Nanobody substitutions against a Pseudomonas RHS Repeat protein

The target, an RHS Repeat protein from Pseudomonas: MTIVNPYGRKTTYHFQFIQGIKYITSIEGEPSPNCPSSNSTFTYDDQGLLTSKRDNNGNLTTYQYSARGLETSRTEAAGTPQARTITTDWHPTLFLPVQVSEPGRITRYQYDAEGRKTGETVTTR

The starting nanobody binder, numbered sequentially along its chain: QVQLVETGGGLVQPGGSLRLSCTASGYEFIFSVDNWVRQAPGKGLEWLSGIKRLSGETYYVDSVKGRFTISRDNAKNTLYLQMNSLQPDDTAVYFCARSVGDSFFGPPFFYWGQGTQVTVSS

Folding the sequences together gives this model.
Amino acid sequence: MTIVNPYGRKTTYHFQFIQGIKYITSIEGEPSPNCPSSNSTFTYDDQGLLTSKRDNNGNLTTYQYSARGLETSRTEAAGTPQARTITTDWHPTLFLPVQVSEPGRITRYQYDAEGRKTGETVTTR
Amino acid sequence: QVQLVETGGGLVQPGGSLRLSCTASGYEFIFSVDNWVRQAPGKGLEWLSGIKRLSGETYYVDSVKGRFTISRDNAKNTLYLQMNSLQPDDTAVYFCARSVGDSFFGPPFFYWGQGTQVTVSS
């Protein structure tokens, strides 16, 4: 499947079927004046959740999930000394983060009973 | 099971309005962009708008700025597109699509809905 963006660049998607659902396995970018080319690859678990992304520069990101399918961690630059891991604690019933922990930074979110955000605090180290 | 489901398409006269909805189930990413993409008859896919899940930052292509508004109910994992001042050139199948990562707007889109038809005709 090919998408042409507003700048005329084509992007070709390659798919894999997992339990009858299409998932993107790689992306090939056509050269353009502002972006010579771009190729990325992706892997998925048997539930269709993205487990890894490798961009065209070879940078690897890996992902882990709760039983609800919510991202609990991602590791950027995986397998290198520059790896950074970001973790997320999720609201028990809603699709809302309650805490995001990054290297050097923790963000906490508060919500009312209806899921409306009532506060946000950032702690740096 | 990962799913994206669009609703709200239909037939509308020029100048009319529609509100599209897209509900995601079976997954969530902390850094993601939700997007609306359309395909007019006989044409390629056109990316229209995106919203970053965490920051709420939005993007619109020029052809829909001022007419379309993207929004998201994060608690319900539901994406919306309010479309006003619709014209015949807006006739298309409209898809919701999800990026993983929020450093930029635009492709790649990892998960796609089945699409909903919008027809603008007298």
């Amino acid at each position: 499947m090919t998408i042409v963006n507003p700048y005329g660049r084509k992007t070709t998607y390659h798919f894999q079927f997992i339990q009858g659902i299409k998932y993107i396995t790689s992306i090939e970018g056509e050269p353009s004046p502002n972006c010579p080319s771009s190729n990325s690859t992706f892997t998925y678990d048997d539930q269709g959740l993205l487990t890894s992304k490798r961009d065209n520069n070879g940078n690897l990101t890996t992902y882990q999930y709760s039983a609800r399918g919510l991202e609990t961690s991602r590791t950027e630059a995986a397998g290198t000394p520059q790896a950074r891991t970001i973790t997320t604690d999720w609201h028990p019933t809603l699709f809302l983060p309650v805490q995001v922990s990054e290297p050097g930074r923790i963000t906490r979110y508060q919500y009312d009973a209806e899921g409306r955000k009532t506060g946000e605090t950032v702690t740096t180290r | 099971q990962v799913q994206l489901v669009e609703t709200g398409g239909g037939l509308v006269q020029p100048g009319g309005s529609l509100r599209l909805s897209c509900t995601a189930s079976g997954y969530e990413f902390i850094f993601s962009v939700d997007n609306w993409v359309r395909q007019a008859p006989g044409k390629g896919l056109e990316w229209l708008s995106g919203i970053k899940r965490l920051s709420g930052e939005t993007y619109y292509v020029d052809s829909v700025k001022g007419r379309f508004t993207i929004s998201r109910d994060n608690a319900k994992n539901t994406l919306y597109l309010q479309m006003n001042s619709l014209q015949p050139d807006d006739t298309a199948v409209y898809f919701c699509a999800r990026s993983v990562g929020d450093s930029f707007f635009g492709p790649p889109f990892f998960y796609w809905g089945q699409g909903t038809q919008v027809t603008v005709s007298s």

All structures and effects on binding described here are computed, not measured.

What happens with phenylalanine in place of Ile30, in the binder's CDR1 loop?

Prediction: The substitution is expected to reduce affinity. Ile30 nestles among target Thr88, Trp90, Pro97 and Val100, whereas the variant cannot be placed reliably. The ring may be too bulky for this patch.

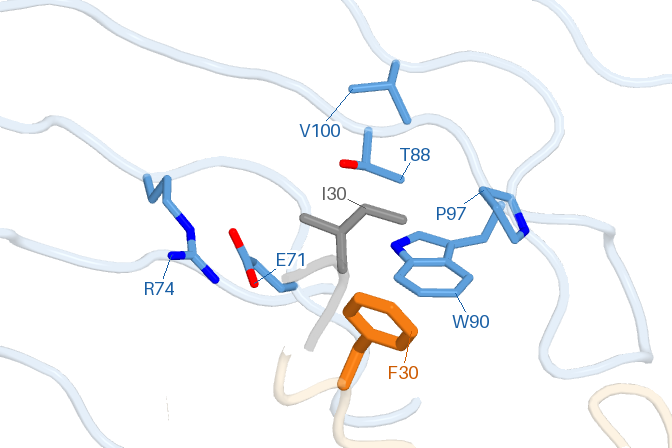
Phenylalanine (orange) in place of Ile30 (gray), overlaid on the parent's pose, with target Thr88, Trp90, Pro97 and Val100 in blue. The close-ups each come from a single predicted structure, whose polar contacts are dashed; some don't hold up in repeat predictions, and the text doesn't count them.

What does serine do in place of Phe29, also in CDR1?

Prediction: Predicted affinity increases greatly, and this variant becomes the parent for further trials. Phe29 lies against target Leu50, Tyr65 and Glu71, while serine hydrogen-bonds to Glu71 and Arg74. A small hydroxyl probably suits these charged neighbors better than a nonpolar ring.

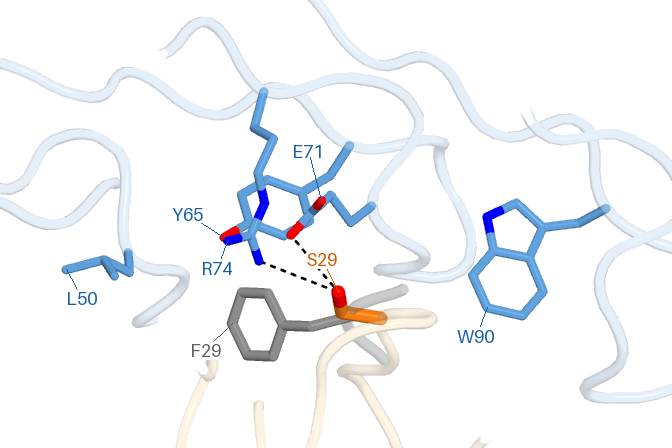
Serine in place of Phe29, with target Leu50, Tyr65, Glu71 and Arg74.

And glycine in place of Ser29?

Prediction: The predicted effect is negative, so serine stays. Glycine only grazes target Glu71 and Trp90, and the hydrogen bonds disappear. This suggests that serine's advantage involves its hydroxyl as well as its small size.

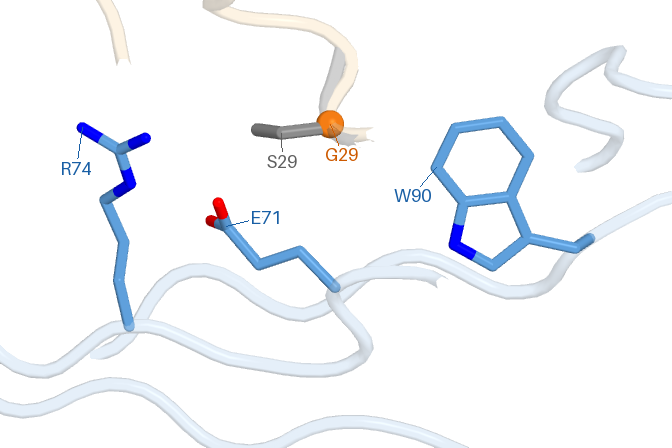
Glycine in place of Ser29, with target Glu71, Arg74 and Trp90.

How does the binder fare with arginine in place of Asp102 and valine in place of Phe110, both in CDR3?

Prediction: The pair is predicted to impair binding. Position 102 trades a salt bridge with target Lys53 for one with Glu76, but approaches the like-charged Arg84. Valine keeps contact with target Phe42 and touches Tyr44 instead of Leu50. Either repulsion or altered packing could be responsible.

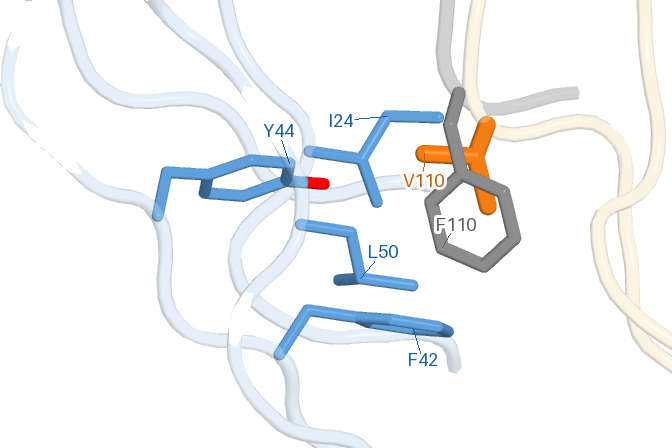
Valine in place of Phe110, with target Phe42, Tyr44 and Leu50.

What about methionine in place of Leu54 and leucine in place of Tyr59 in CDR2, with methionine in place of Tyr111 in CDR3?

Prediction: Predicted affinity decreases. Met54 gains packing against target Pro97 and Tyr109, and Leu59 still meets target Pro6. Met111, however, has no stable partner, whereas tyrosine hydrogen-bonds to the target backbone at Gly48 and Leu50. That loss is a plausible cause, though the trial does not isolate it.

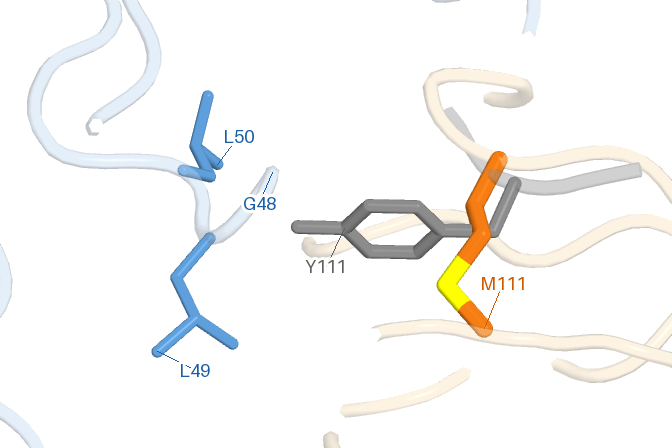
Methionine in place of Tyr111, with target Gly48, Leu49 and Leu50.

What follows from alanine in place of Glu28 in CDR1, with leucine in place of Phe109 and proline in place of Phe110 in CDR3?

Prediction: Together they are predicted to improve binding, and all three enter the parent. Ala28 retains the backbone hydrogen bonds to target Gly69 and Glu71 and the contact with Trp90, so the acid seems dispensable. Position 109 moves from target Ile3 to Tyr13, adding a backbone hydrogen bond. Pro110 meets target Tyr44 instead of Phe42 and Leu50, and may stiffen the loop. The credit cannot be divided among them.

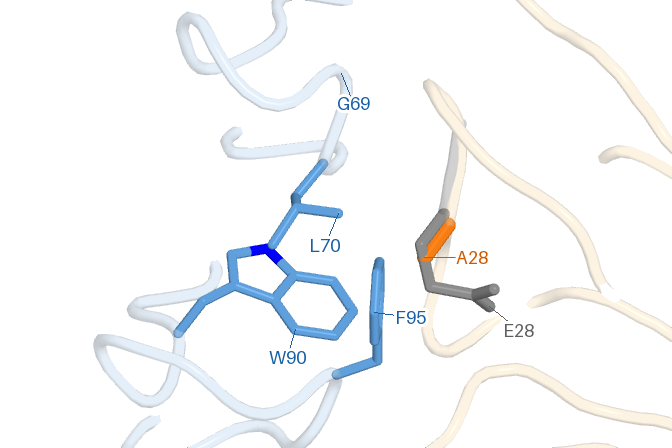
Alanine in place of Glu28, with target Gly69, Leu70, Trp90 and Phe95.

What is the effect of aspartate in place of Gly26 in CDR1, with phenylalanine back in place of Leu109?

Prediction: This pair is expected to enhance affinity and is carried forward. Position 26 only brushes target Leu49, Arg68 and Gly69, before and after, and Phe109 holds target Tyr13 more loosely than leucine does, so the direct contacts do not explain the gain. It may be indirect: binder Pro107 now reaches target Thr11, while Pro110 gains packing against Leu50 and a backbone hydrogen bond to Tyr44.

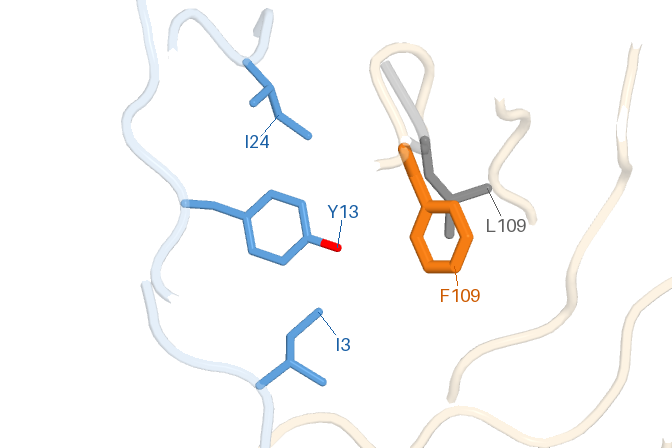
Phenylalanine in place of Leu109, with target Ile3, Tyr13 and Ile24.

How does glutamate perform in place of Phe31 in CDR1?

Prediction: It is predicted to diminish binding. The ring rests on target Arg74 and Ile86. Glutamate forms a salt bridge and a backbone hydrogen bond with Arg74, but loses Ile86 and sits near the target's negative Glu76. Nonpolar packing appears to be worth more here than the charge pair.

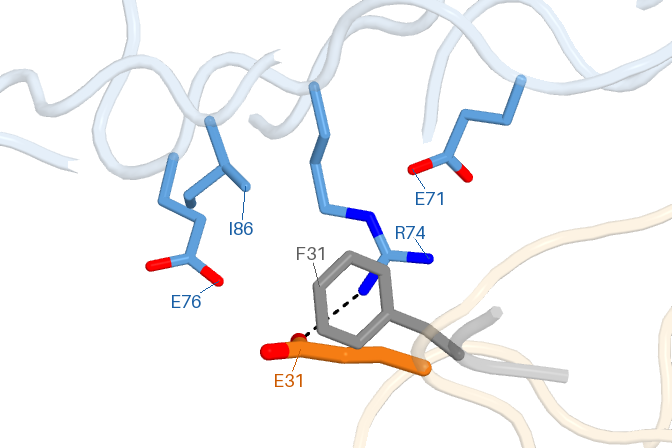
Glutamate in place of Phe31, with target Arg74, Glu76 and Ile86.

What if CDR3 carries tryptophan in place of Val100 and phenylalanine in place of Tyr111?

Prediction: The predicted effect is negative. Both still touch target Leu50, but tryptophan lacks valine's contact with target Tyr63 and its backbone hydrogen bond to Arg74. Phe111, having no hydroxyl, loses the bond to the Leu50 backbone. Either substitution could account for the decline.

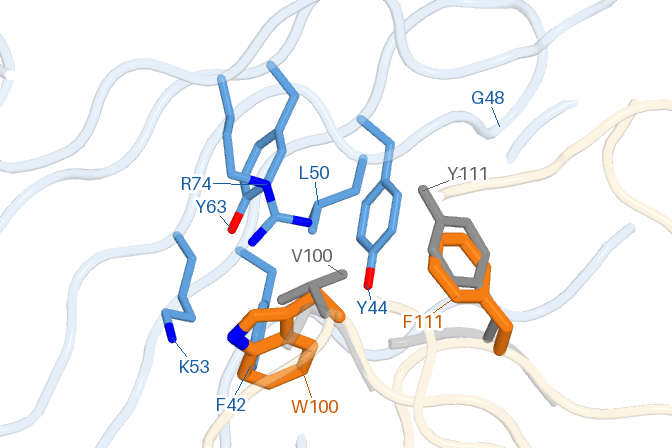
Tryptophan in place of Val100 and phenylalanine in place of Tyr111, with target Tyr44, Leu50, Tyr63 and Arg74.

What comes of isoleucine in place of Asp26 and lysine in place of Phe31?

Prediction: Predicted affinity decreases sharply. Position 26 stays at the fringe of the interface. Lysine still lies along target Arg74 and Ile86 and adds a backbone hydrogen bond, but brings positive charge near Arg84. Backbone hydrogen bonds from binder Ala28 to target Gly69 and from binder Pro110 to target Tyr44 also vanish, so repulsion may be only part of the cost.

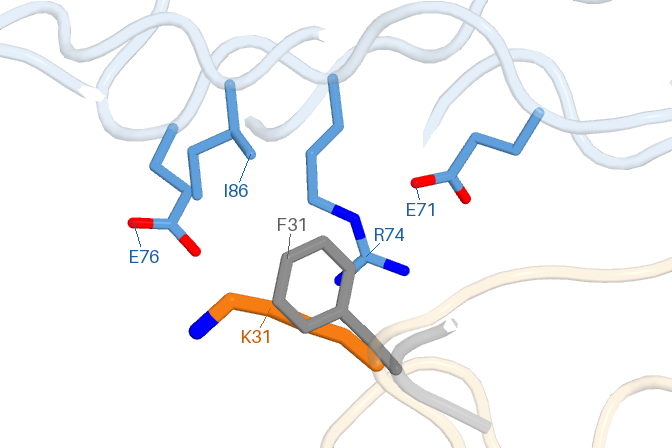
Lysine in place of Phe31, with target Arg74, Glu76 and Ile86.

What does glycine do in place of Pro107 in CDR3?

Prediction: Predicted affinity is essentially unchanged, and the parent keeps proline. Its ring sits against target Thr11 and Tyr13, while glycine merely skims Tyr13. That packing apparently contributes little.

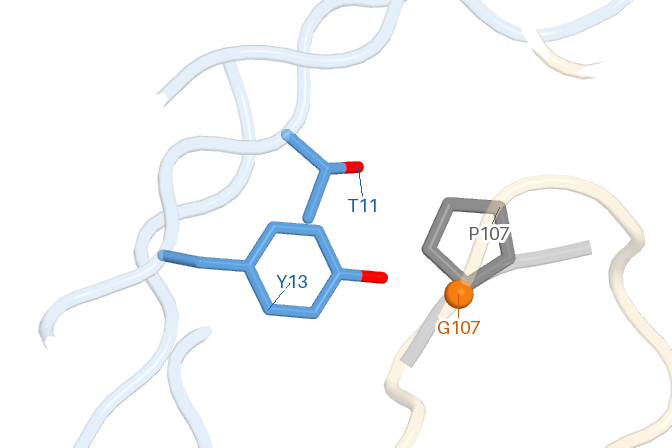
Glycine in place of Pro107, with target Thr11 and Tyr13.

How about glycine in place of Asp26 and arginine in place of Tyr111?

Prediction: These substitutions are expected to reduce affinity. Position 26 keeps the same faint contacts. Arginine gives up tyrosine's hydrogen bond and packing at target Leu50, hardly reaching Ile21 and Lys22 instead, and the binder shifts on the target. A flexible, charged chain seems a poor substitute for the phenol ring, although losing aspartate may also matter.

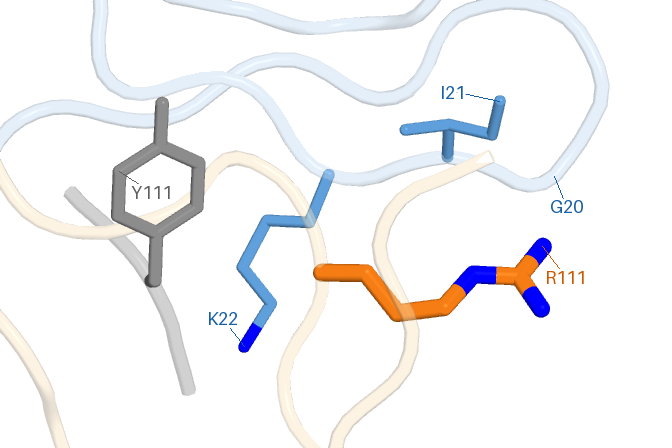
Arginine in place of Tyr111, with the parent overlaid on the variant's pose, beside target Gly20, Ile21 and Lys22.

What happens with threonine in place of Ala28, aspartate in place of Phe31 and, in CDR2, isoleucine in place of Arg53?

Prediction: The combination is predicted to impair binding severely. In the parent, Ala28 adjoins target Trp90, Phe31 covers Arg74 and Ile86, and Arg53 hydrogen-bonds to the backbone of target Phe95. The variant has no dependable modelled placement, so its contacts cannot show which substitution is at fault.

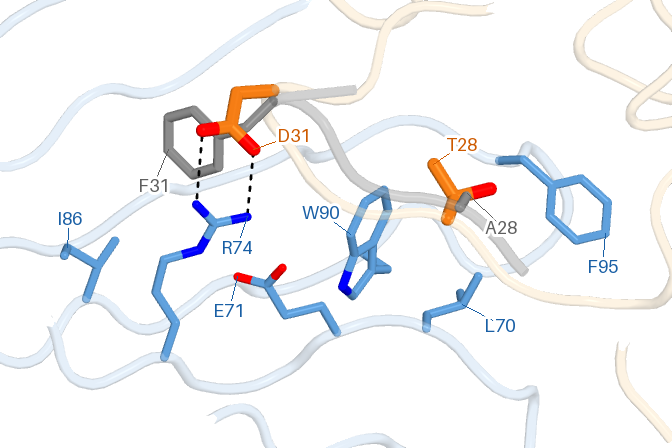
Threonine in place of Ala28 and aspartate in place of Phe31, with target Glu71, Arg74, Ile86 and Trp90.

What results from tryptophan in place of Ile30 and leucine in place of Tyr59?

Prediction: Predicted affinity decreases. Leu59 sits more closely against target Pro6, but Trp30 keeps only target Pro97, losing Trp90 and Val100. Taken with the phenylalanine trial, this suggests that the patch fits a branched aliphatic side chain better than an aromatic one.

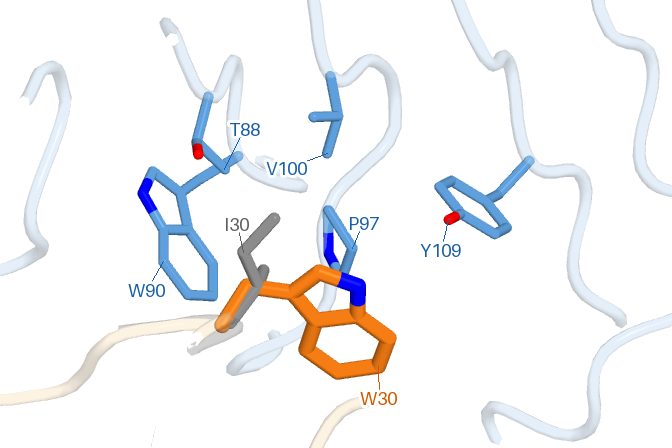
Tryptophan in place of Ile30, with target Trp90, Pro97 and Val100.

What about tryptophan in place of Arg53, glycine in place of Pro107 and leucine in place of Phe109?

Prediction: This set is predicted to diminish binding. Trp53 loses the hydrogen bond to target Phe95, and Gly107 scarcely meets target Tyr13. Leu109 regains its hold on Tyr13, but binder Pro110 loses its bond to target Tyr44 and its contact with Leu50. Since Gly107 alone is about neutral, the other substitutions are the likelier causes.

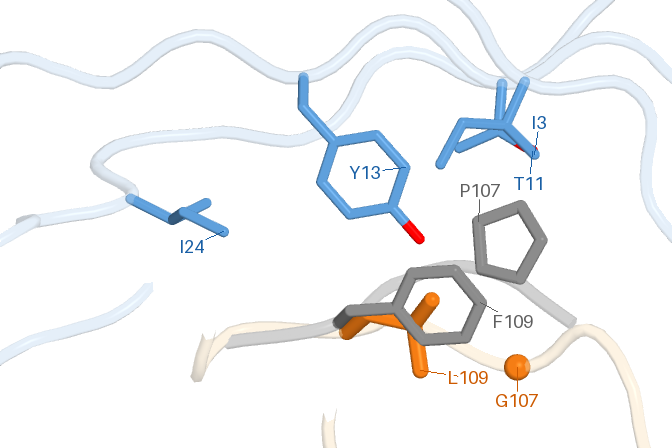
Leucine in place of Phe109 and glycine in place of Pro107, with target Ile3, Thr11, Tyr13 and Ile24.

Which design is best overall? It is the parent from the seventh trial, predicted to bind far better than the start, from which it differs by Asp26, Ala28, Ser29 and Pro110.

Its sequence: QVQLVETGGGLVQPGGSLRLSCTASDYASIFSVDNWVRQAPGKGLEWLSGIKRLSGETYYVDSVKGRFTISRDNAKNTLYLQMNSLQPDDTAVYFCARSVGDSFFGPPFPYWGQGTQVTVSS

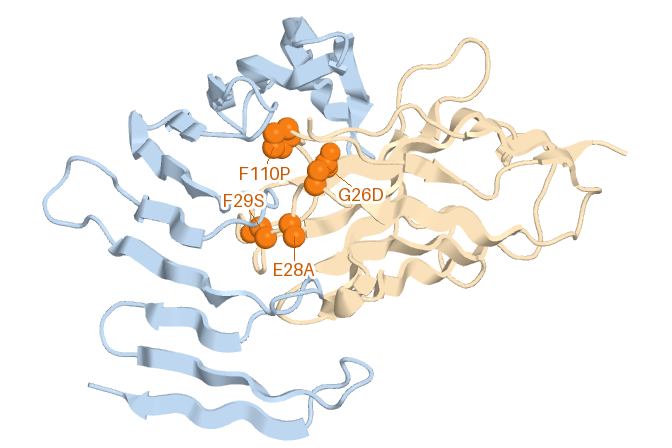
The final complex, with the target pale blue, the binder pale orange and side chains that differ from the start as orange spheres.

What does this target want from a binder? In CDR1, the predictions favor a small hydroxyl at 29 for target Glu71 and Arg74, isoleucine at 30 for the Trp90 patch, and phenylalanine at 31 over Arg74 and Ile86. Alanine suffices at 28, where the backbone makes the hydrogen bonds. In CDR3, they favor compact Val100 and Pro110 against the target surface formed by Phe42, Tyr44, Leu50 and Tyr63, with Tyr111 bonding to the Leu50 backbone. They also favor keeping binder Arg53 for the target's Phe95 backbone, and Asp26 together with Phe109. Outside positions 29 to 31, these preferences rest on combined substitutions.

Binder position 107 tolerates glycine, but the predictions argue against phenylalanine or glycine at 29, aromatic rings at 30, charge at 31 and, less certainly, bulk at 100 or any of the tested replacements for Tyr111.